The target was an ABM domain-containing protein from Chloroflexota, or possibly a single domain of that protein.

Its sequence was: MIARIWRGILRVNVSEDYLRHLGESVIPAYRAAEGNQSIHILLDAQGEFVTILLLSFWESRAALEAFRDPHKLASEAATVYEVAAAEKAAGA

The site of interest brought together strands (Trp6 to Arg11, Phe49 and Ile52), helical residues (Asp17, Tyr18, His21 and Val26) and loop residues (Val14, Pro70, His71, Leu73 and Ala74).

The binder was a nanobody, numbered sequentially along its chain, and it began as: DVQLQESGGGLVQAGGSLRLSCAASGSILRFNILGWWRQAPGKEREFVARILLPPYKKLADSVKGRFTISIDSAENTLALQMNRLKPEDTAVYYCFADNRNQYWGQGTQVTVSS

Structure prediction before any mutation:
Amino acid sequence: MIARIWRGILRVNVSEDYLRHLGESVIPAYRAAEGNQSIHILLDAQGEFVTILLLSFWESRAALEAFRDPHKLASEAATVYEVAAAEKAAGA
Amino acid sequence: DVQLQESGGGLVQAGGSLRLSCAASGSILRFNILGWWRQAPGKEREFVARILLPPYKKLADSVKGRFTISIDSAENTLALQMNRLKPEDTAVYYCFADNRNQYWGQGTQVTVSS
């Protein structure tokens, strides 16, 4: 299992529009991709700035490399990791 | 230190097209916001178009359907394709980049004659 993390920093005054775009266009593209297991948007607000992480999990490097990410222009801001261990909390 | 340099401005007849380019002294993909603003004589600088990274584009209402903003990562440039130009598009056009610090180009003149 492979994880990809993209990190960006936006000013607060544009972050709401961008988050809406992520939810309406970007997240569905990830979820439709073969081999995508999940995609998460994480936020950390610090004054005038919001740090945004796009965290995605994939079956394999091959699945990730085959993904035609429409947002690949920021690939230098992304790092790919092998997942060494993963556990899910039991359902309530 | 980042330097932005616009090119592609000039004189064009109404209905014509121009393509503006903005070159950066380092990777343009390190910015979270890239865009174009313009200023006509005697007016305040106004928003034309921006692209957020990862890419999400916005254009001013007055230029929607006529202008297109794009990034050429191979050339390391931000572009503004301007079609169906009108005399009211006459202005100095500025390239803009933001990543906690704001950077502006020196501007390129666009003049649209009727």

Every structure and outcome here was a computational prediction, untested by experiment. Each variant was built on the best design so far, the parent sequence, and compared with it.

We begin with Asn32→Leu + Leu52→Glu + Tyr56→His, in the nanobody's CDR1 and CDR2 loops. The starting design had no reliable placement on the target, so the old residues had no known partners. The edits loosened the predicted grip and were dropped. The variant could not be placed reliably either, leaving no contacts to explain the result.

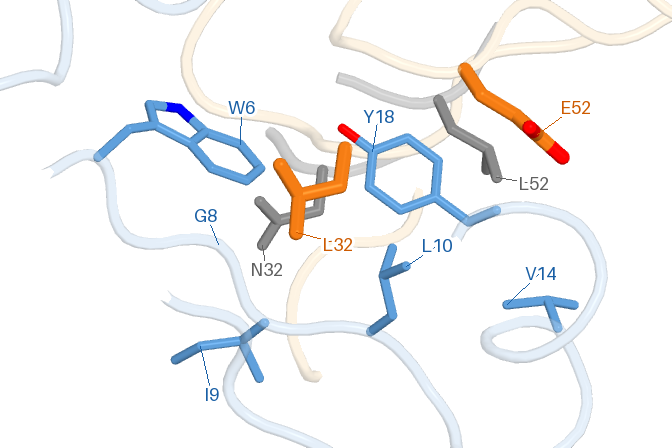
Asn32→Leu + Leu52→Glu near target Ile9, Leu10 and Tyr18, with old side chains in gray, new ones in orange and target residues in blue. These views use one predicted model apiece and draw its polar contacts as dashes; the description keeps to bonds found in a majority of the models.

Leu29→His + Asn32→Ile + Leu52→Val also changed CDR1 and CDR2, again at positions without established contacts. Its predicted affinity came out behind the parent's. Branched hydrophobic side chains at 32 and 52, with a polar ring at 29, had produced no definite binding arrangement.

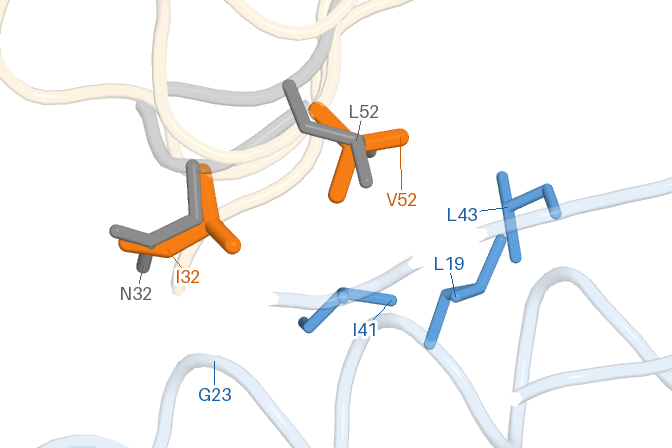
Asn32→Ile + Leu52→Val near target Leu19, Ile41 and Leu43, with the old binder laid onto the new pose.

Pro54→Leu + Tyr56→Ser replaced one of CDR2's adjacent prolines and a nearby aromatic ring, neither with a known partner. This variant underperformed the parent in the model, and its position on the target remained uncertain.

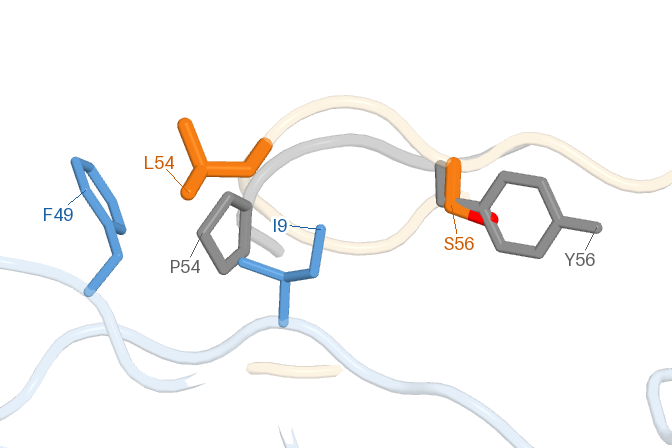
Pro54→Leu + Tyr56→Ser near target Ile9 and Phe49, with the old binder laid onto the new pose.

Pro55→Ser + Asp98→Phe + Arg100→Trp replaced the other proline and traded charged CDR3 residues for aromatic ones. None of the three had a defined contact. The predicted hold weakened, and the added rings found no dependable place to sit.

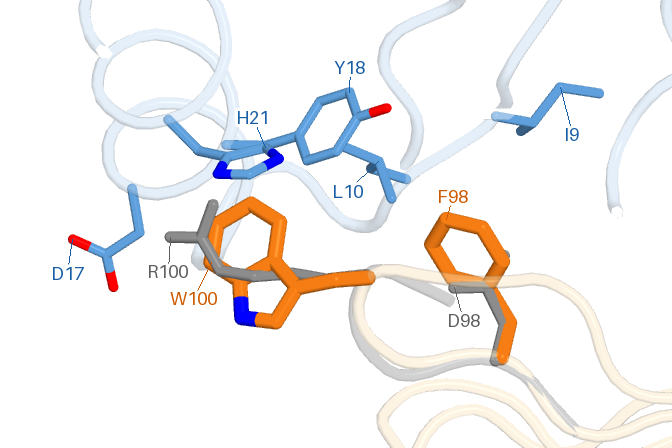
Asp98→Phe + Arg100→Trp near target Ile9, Leu10 and Tyr18, with the old binder laid onto the new pose.

Leu29→Ile + Asn32→Phe + Tyr56→Lys altered the still unplaced CDR1 and put a positive charge in CDR2. Computed affinity fell short of the parent's. With no trustworthy complex to inspect, the cause was unclear, and the starting design remained the parent.

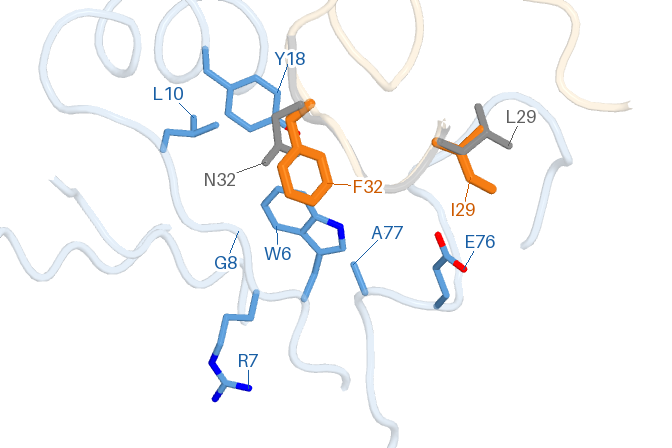
Leu29→Ile + Asn32→Phe near target Trp6, Leu10 and Tyr18, with the old binder laid onto the new pose.

Pro54→Gly + Pro55→Asp replaced both CDR2 prolines, whose partners were likewise unknown. The variant was predicted to outperform the parent by a wide margin, and it became the new parent.

The nanobody now had a defined position. Its Asp55 hydrogen-bonded to the target's Tyr18 and His21 and packed against them and Leu73, while Gly54 only grazed His71. A carboxylate is a good acceptor for tyrosine and histidine donors, and removing both rigid prolines may have let the loop reach them. Since the edits came together, their shares could not be separated.

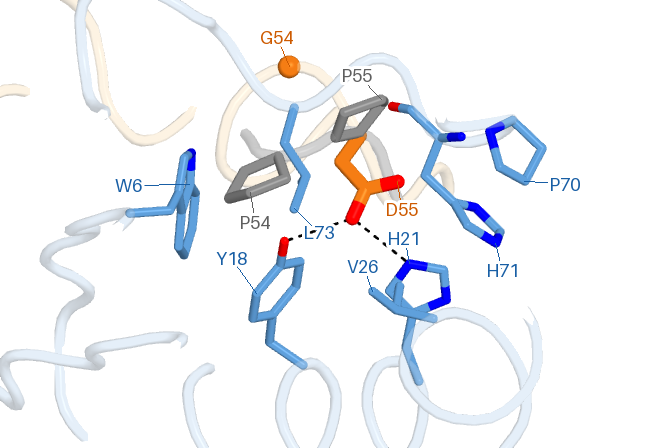
Pro54→Gly + Pro55→Asp near target Tyr18, His21, His71 and Leu73.

Next came Gly54→Trp + Tyr56→His + Gln102→Tyr. Beside Gly54's faint contact with His71, the binder's Tyr56 had rested on the target's Asp17, Tyr18 and His21, and Gln102 in CDR3 had brushed Arg11. The predicted grip tightened, and all three edits were carried forward.

Trp54 packed against the target's Trp6, Ala74 and Ala77, plausibly covering nonpolar surface that glycine could not. His56 kept the old packing and added hydrogen bonds to Asp17 and His21, while Tyr102 lay against Arg11 and hydrogen-bonded to it. Elsewhere, the binder's Ile33 reached Leu10 and its Asp55 bonded to His71, though Asp55 left Leu73 and Lys58 lost a salt bridge to Asp17.

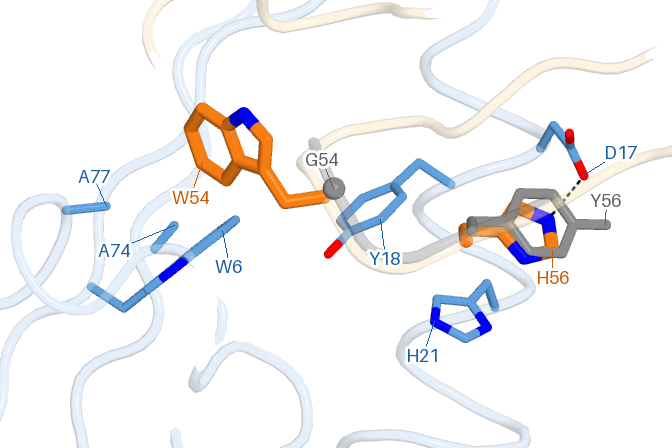
Gly54→Trp + Tyr56→His near target Trp6, Asp17, His21 and Ala74.

His56→Tyr + Tyr102→Gln reversed two of those edits, at the residues bonded to the target's Asp17 and His21 and to its Arg11. Predicted affinity came out about even, so the parent stayed. Tyr56 packed as before without the hydrogen bonds, and Gln102 scarcely reached Arg11. Those bonds therefore seemed to add little, and Trp54, the one edit retained, was the likely source of the preceding gain.

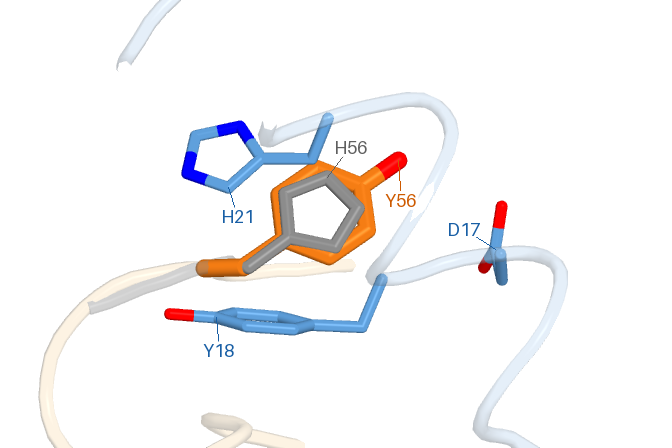
His56→Tyr beside target Asp17, Tyr18 and His21.

In Asn32→Phe + Ile33→Glu + His56→Tyr, the outgoing Asn32 had packed on the target's Ile9 and bonded to its backbone. Ile33 had touched Leu10, and His56 had bonded to Asp17 and His21. The variant outperformed the parent in the model and took its place.

Phe32 gave up the backbone bond but spread across the target's Ile9, Leu10 and Phe49. Glu33 only skimmed Val14, and Tyr56 resumed its usual packing. The salt bridge to Asp17 passed from the binder's Arg50 to Lys58. Burying a ring on a hydrophobic patch was a plausible benefit, although no variant isolated it. Phe32 had also appeared in an earlier losing variant, when both prolines were still present.

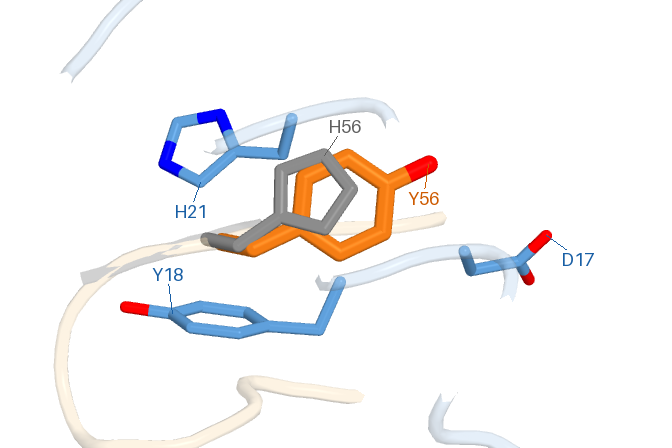
His56→Tyr with target Asp17, Tyr18 and His21.

Phe32→Gln + Trp54→Phe + Tyr102→Gln changed three aromatic residues. Phe32 had covered the hydrophobic patch, Trp54 now rested on the target's Ala74, and Tyr102 had held Arg11. The modelled grip loosened, and the parent was kept.

Gln32 regained the bond to Ile9's backbone but lost Leu10 and Phe49, and Gln102 only packed on Arg11. Phe54 reached more widely, to target residues including Trp6, Leu22 and Val26, while the binder's Leu53 shifted from Gly8 and Leu10 toward Leu73 and Ala74. The wider reach may not have made up for the poorer coverage of Leu10.

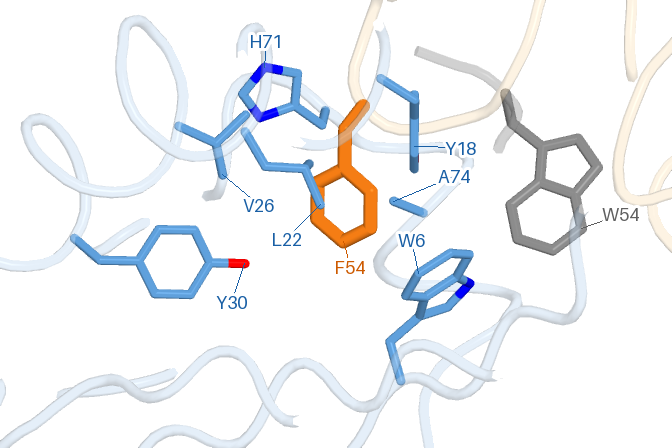
Trp54→Phe near target Trp6, Leu22, Val26 and His71, with the old binder laid onto the new pose.

Leu53→Thr + Asp98→Ser involved a CDR2 leucine nestled among the target's Trp6, Gly8, Leu10 and Tyr18, and a CDR3 aspartate salt-bridged to Arg11. Predicted affinity came out far behind the parent's, and the nanobody lost its defined position. Threonine was probably too small and polar to fill the leucine's place, and serine could not pair charges with arginine. Either loss, or both, could have been responsible.

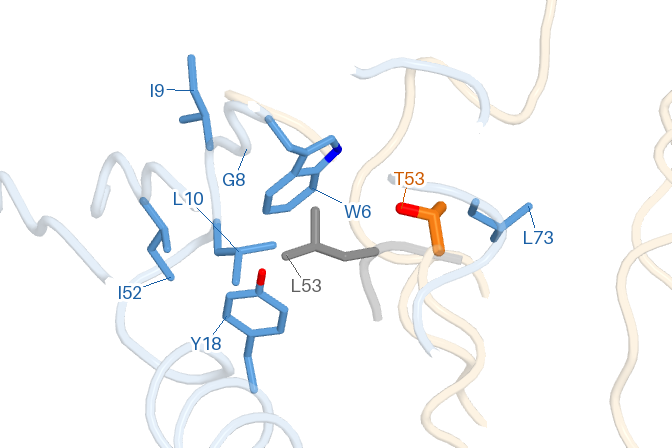
Leu53→Thr near target Trp6, Gly8, Leu10 and Tyr18.

Leu52→His + Tyr56→Asp changed the CDR2 residues flanking the target's Tyr18. Leu52 had also packed on Leu10 and Val14, and Tyr56 on Asp17 and His21. The variant badly underperformed the parent in the prediction, and again no reliable complex formed. Histidine likely suited the greasy surface poorly, while aspartate removed a ring and brought a negative charge toward the target's Asp17.

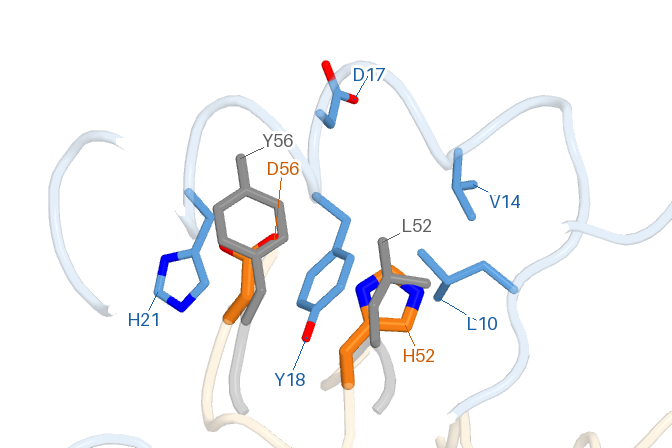
Leu52→His + Tyr56→Asp near target Leu10, Val14, Asp17 and Tyr18.

Leu29→Phe + Leu53→Ile + Tyr102→Arg altered all three binding loops. Leu29 had packed on the target's Leu73, Leu53 had sat by Trp6, Gly8, Leu10 and Tyr18, and Tyr102 had bonded to Arg11. The predicted hold slackened, and the edits were discarded.

Phe29 hardly met Leu73, Ile53 lost Gly8, and the binder's Asp55 no longer packed on Tyr18. Arg102 set its positive charge beside the target's Arg11. Repulsion and a poorer fit were both reasonable explanations, evidently not offset by new packing of the binder's Arg50 on Val14 and Lys58 on Asp17.

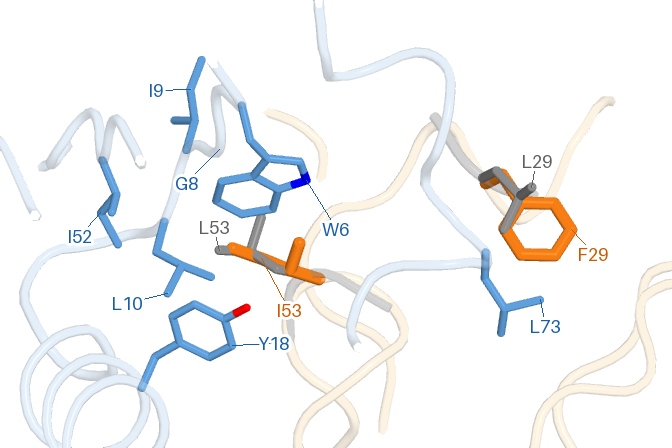
Leu29→Phe + Leu53→Ile near target Trp6, Gly8, Leu10 and Leu73.

Trp54→Tyr + Lys58→Ile + Arg100→Gly replaced the ring on the target's Ala74, the salt-bridge partner of Asp17, and a CDR3 arginine. That arginine had packed on Phe49 and bonded through its backbone to Arg11, but lay near the like charge of Arg7. Computed affinity trailed the parent's.

Tyr54 still touched Ala74, whereas Ile58 only grazed Asp17. Gly100 kept the backbone bond, shedding both the packing and the charge clash. The missing salt bridge may have mattered, though an earlier variant had improved while losing it.

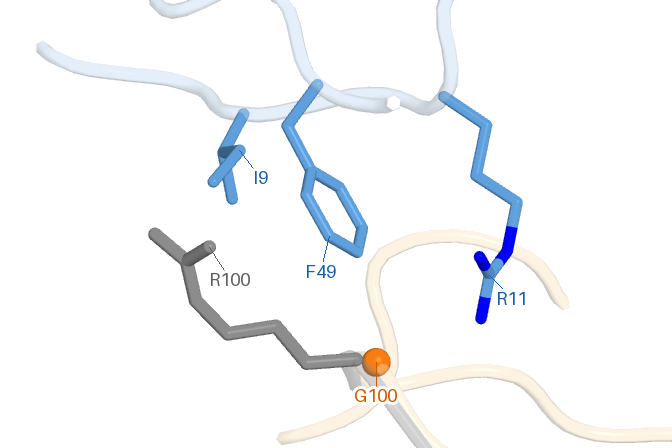
Arg100→Gly near target Ile9, Arg11 and Phe49.

Asp55→Val + Arg100→Leu exchanged charges for hydrophobic side chains. Asp55 had hydrogen-bonded to the target's Tyr18, His21 and His71, and Arg100 had engaged Arg11 and Phe49. The variant was predicted to perform far below the parent.

Val55 merely packed on His71, and Leu100 kept Phe49 but lost the backbone bond to Arg11. A restored salt bridge from the binder's Arg50 to Asp17 did not rescue it. Valine's side chain cannot accept hydrogen bonds, so losing that polar network was the likeliest cause, although the edit at 100 could have contributed.

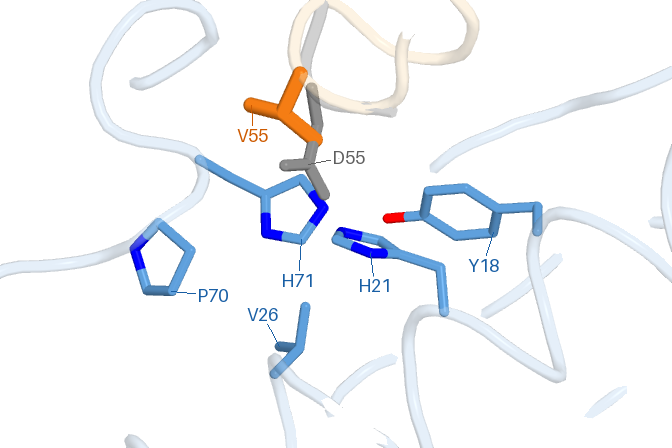
Asp55→Val near target Tyr18, His21 and His71.

Leu29→Ser + Trp54→Met + Arg100→Gly shrank the side chains resting on the target's Leu73, Ala74 and Phe49, respectively. The predicted grip stayed about as it was, and the parent was retained.

Ser29 brushed Glu76, Met54 found no lasting partner, and Gly100 again preserved the backbone bond to Arg11. The binder's Arg50 gained packing on Val14. The three original side chains thus looked dispensable in this setting, including the tryptophan that had seemed helpful earlier. The result also suggested that Tyr54 or Ile58, more than Gly100, lay behind the earlier setback with that glycine.

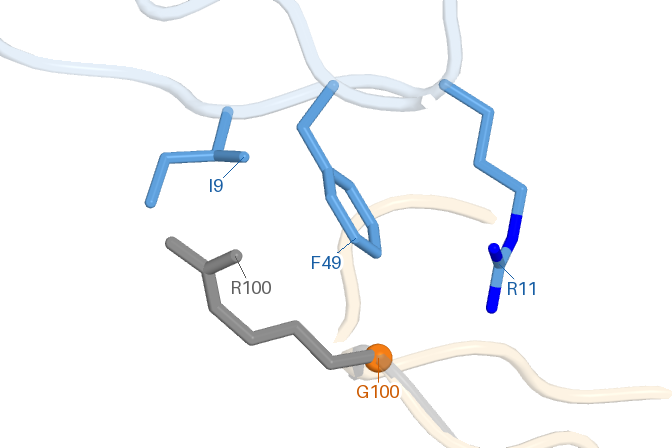
Arg100→Gly alongside target Ile9, Arg11 and Phe49.

The best design overall was therefore the one produced by Asn32→Phe + Ile33→Glu + His56→Tyr. Relative to the start, it carried Asn32→Phe + Ile33→Glu + Pro54→Trp + Pro55→Asp + Gln102→Tyr. It was predicted to bind far better, with a confidently modelled interface.

Its sequence was: DVQLQESGGGLVQAGGSLRLSCAASGSILRFFELGWWRQAPGKEREFVARILLWDYKKLADSVKGRFTISIDSAENTLALQMNRLKPEDTAVYYCFADNRNYYWGQGTQVTVSS

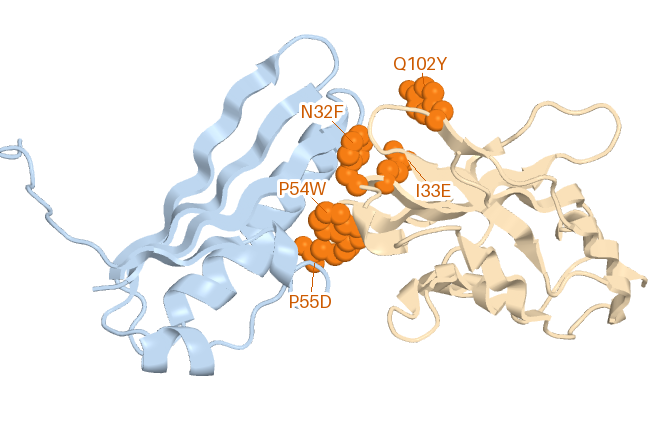
The whole final complex, with the target in pale blue, the binder in pale orange and the side chains that differ from the start as orange spheres.

So what did this target want? Bearing in mind that the edits came in groups, the predictions favored an interface centred on CDR2. They favored aspartate at binder position 55, bonding to the target's Tyr18, His21 and His71, and leucines at 52 and 53, covering the nonpolar surface around Leu10 and Tyr18. Position 56 suited a ring, tyrosine or histidine, against the helix. Around that core, they favored phenylalanine at 32 on Ile9, Leu10 and Phe49, aspartate at 98 and a backbone bond from 100 to Arg11, and perhaps lysine at 58 opposite Asp17.

Binder positions 29, 54 and 100 tolerated smaller side chains, and 102 accepted tyrosine or glutamine. The predictions argued against keeping the proline pair at 54 and 55, placing polar residues at 52 or 53, putting a hydrophobic residue at 55, or bringing like charges up against the target's Asp17 and Arg11.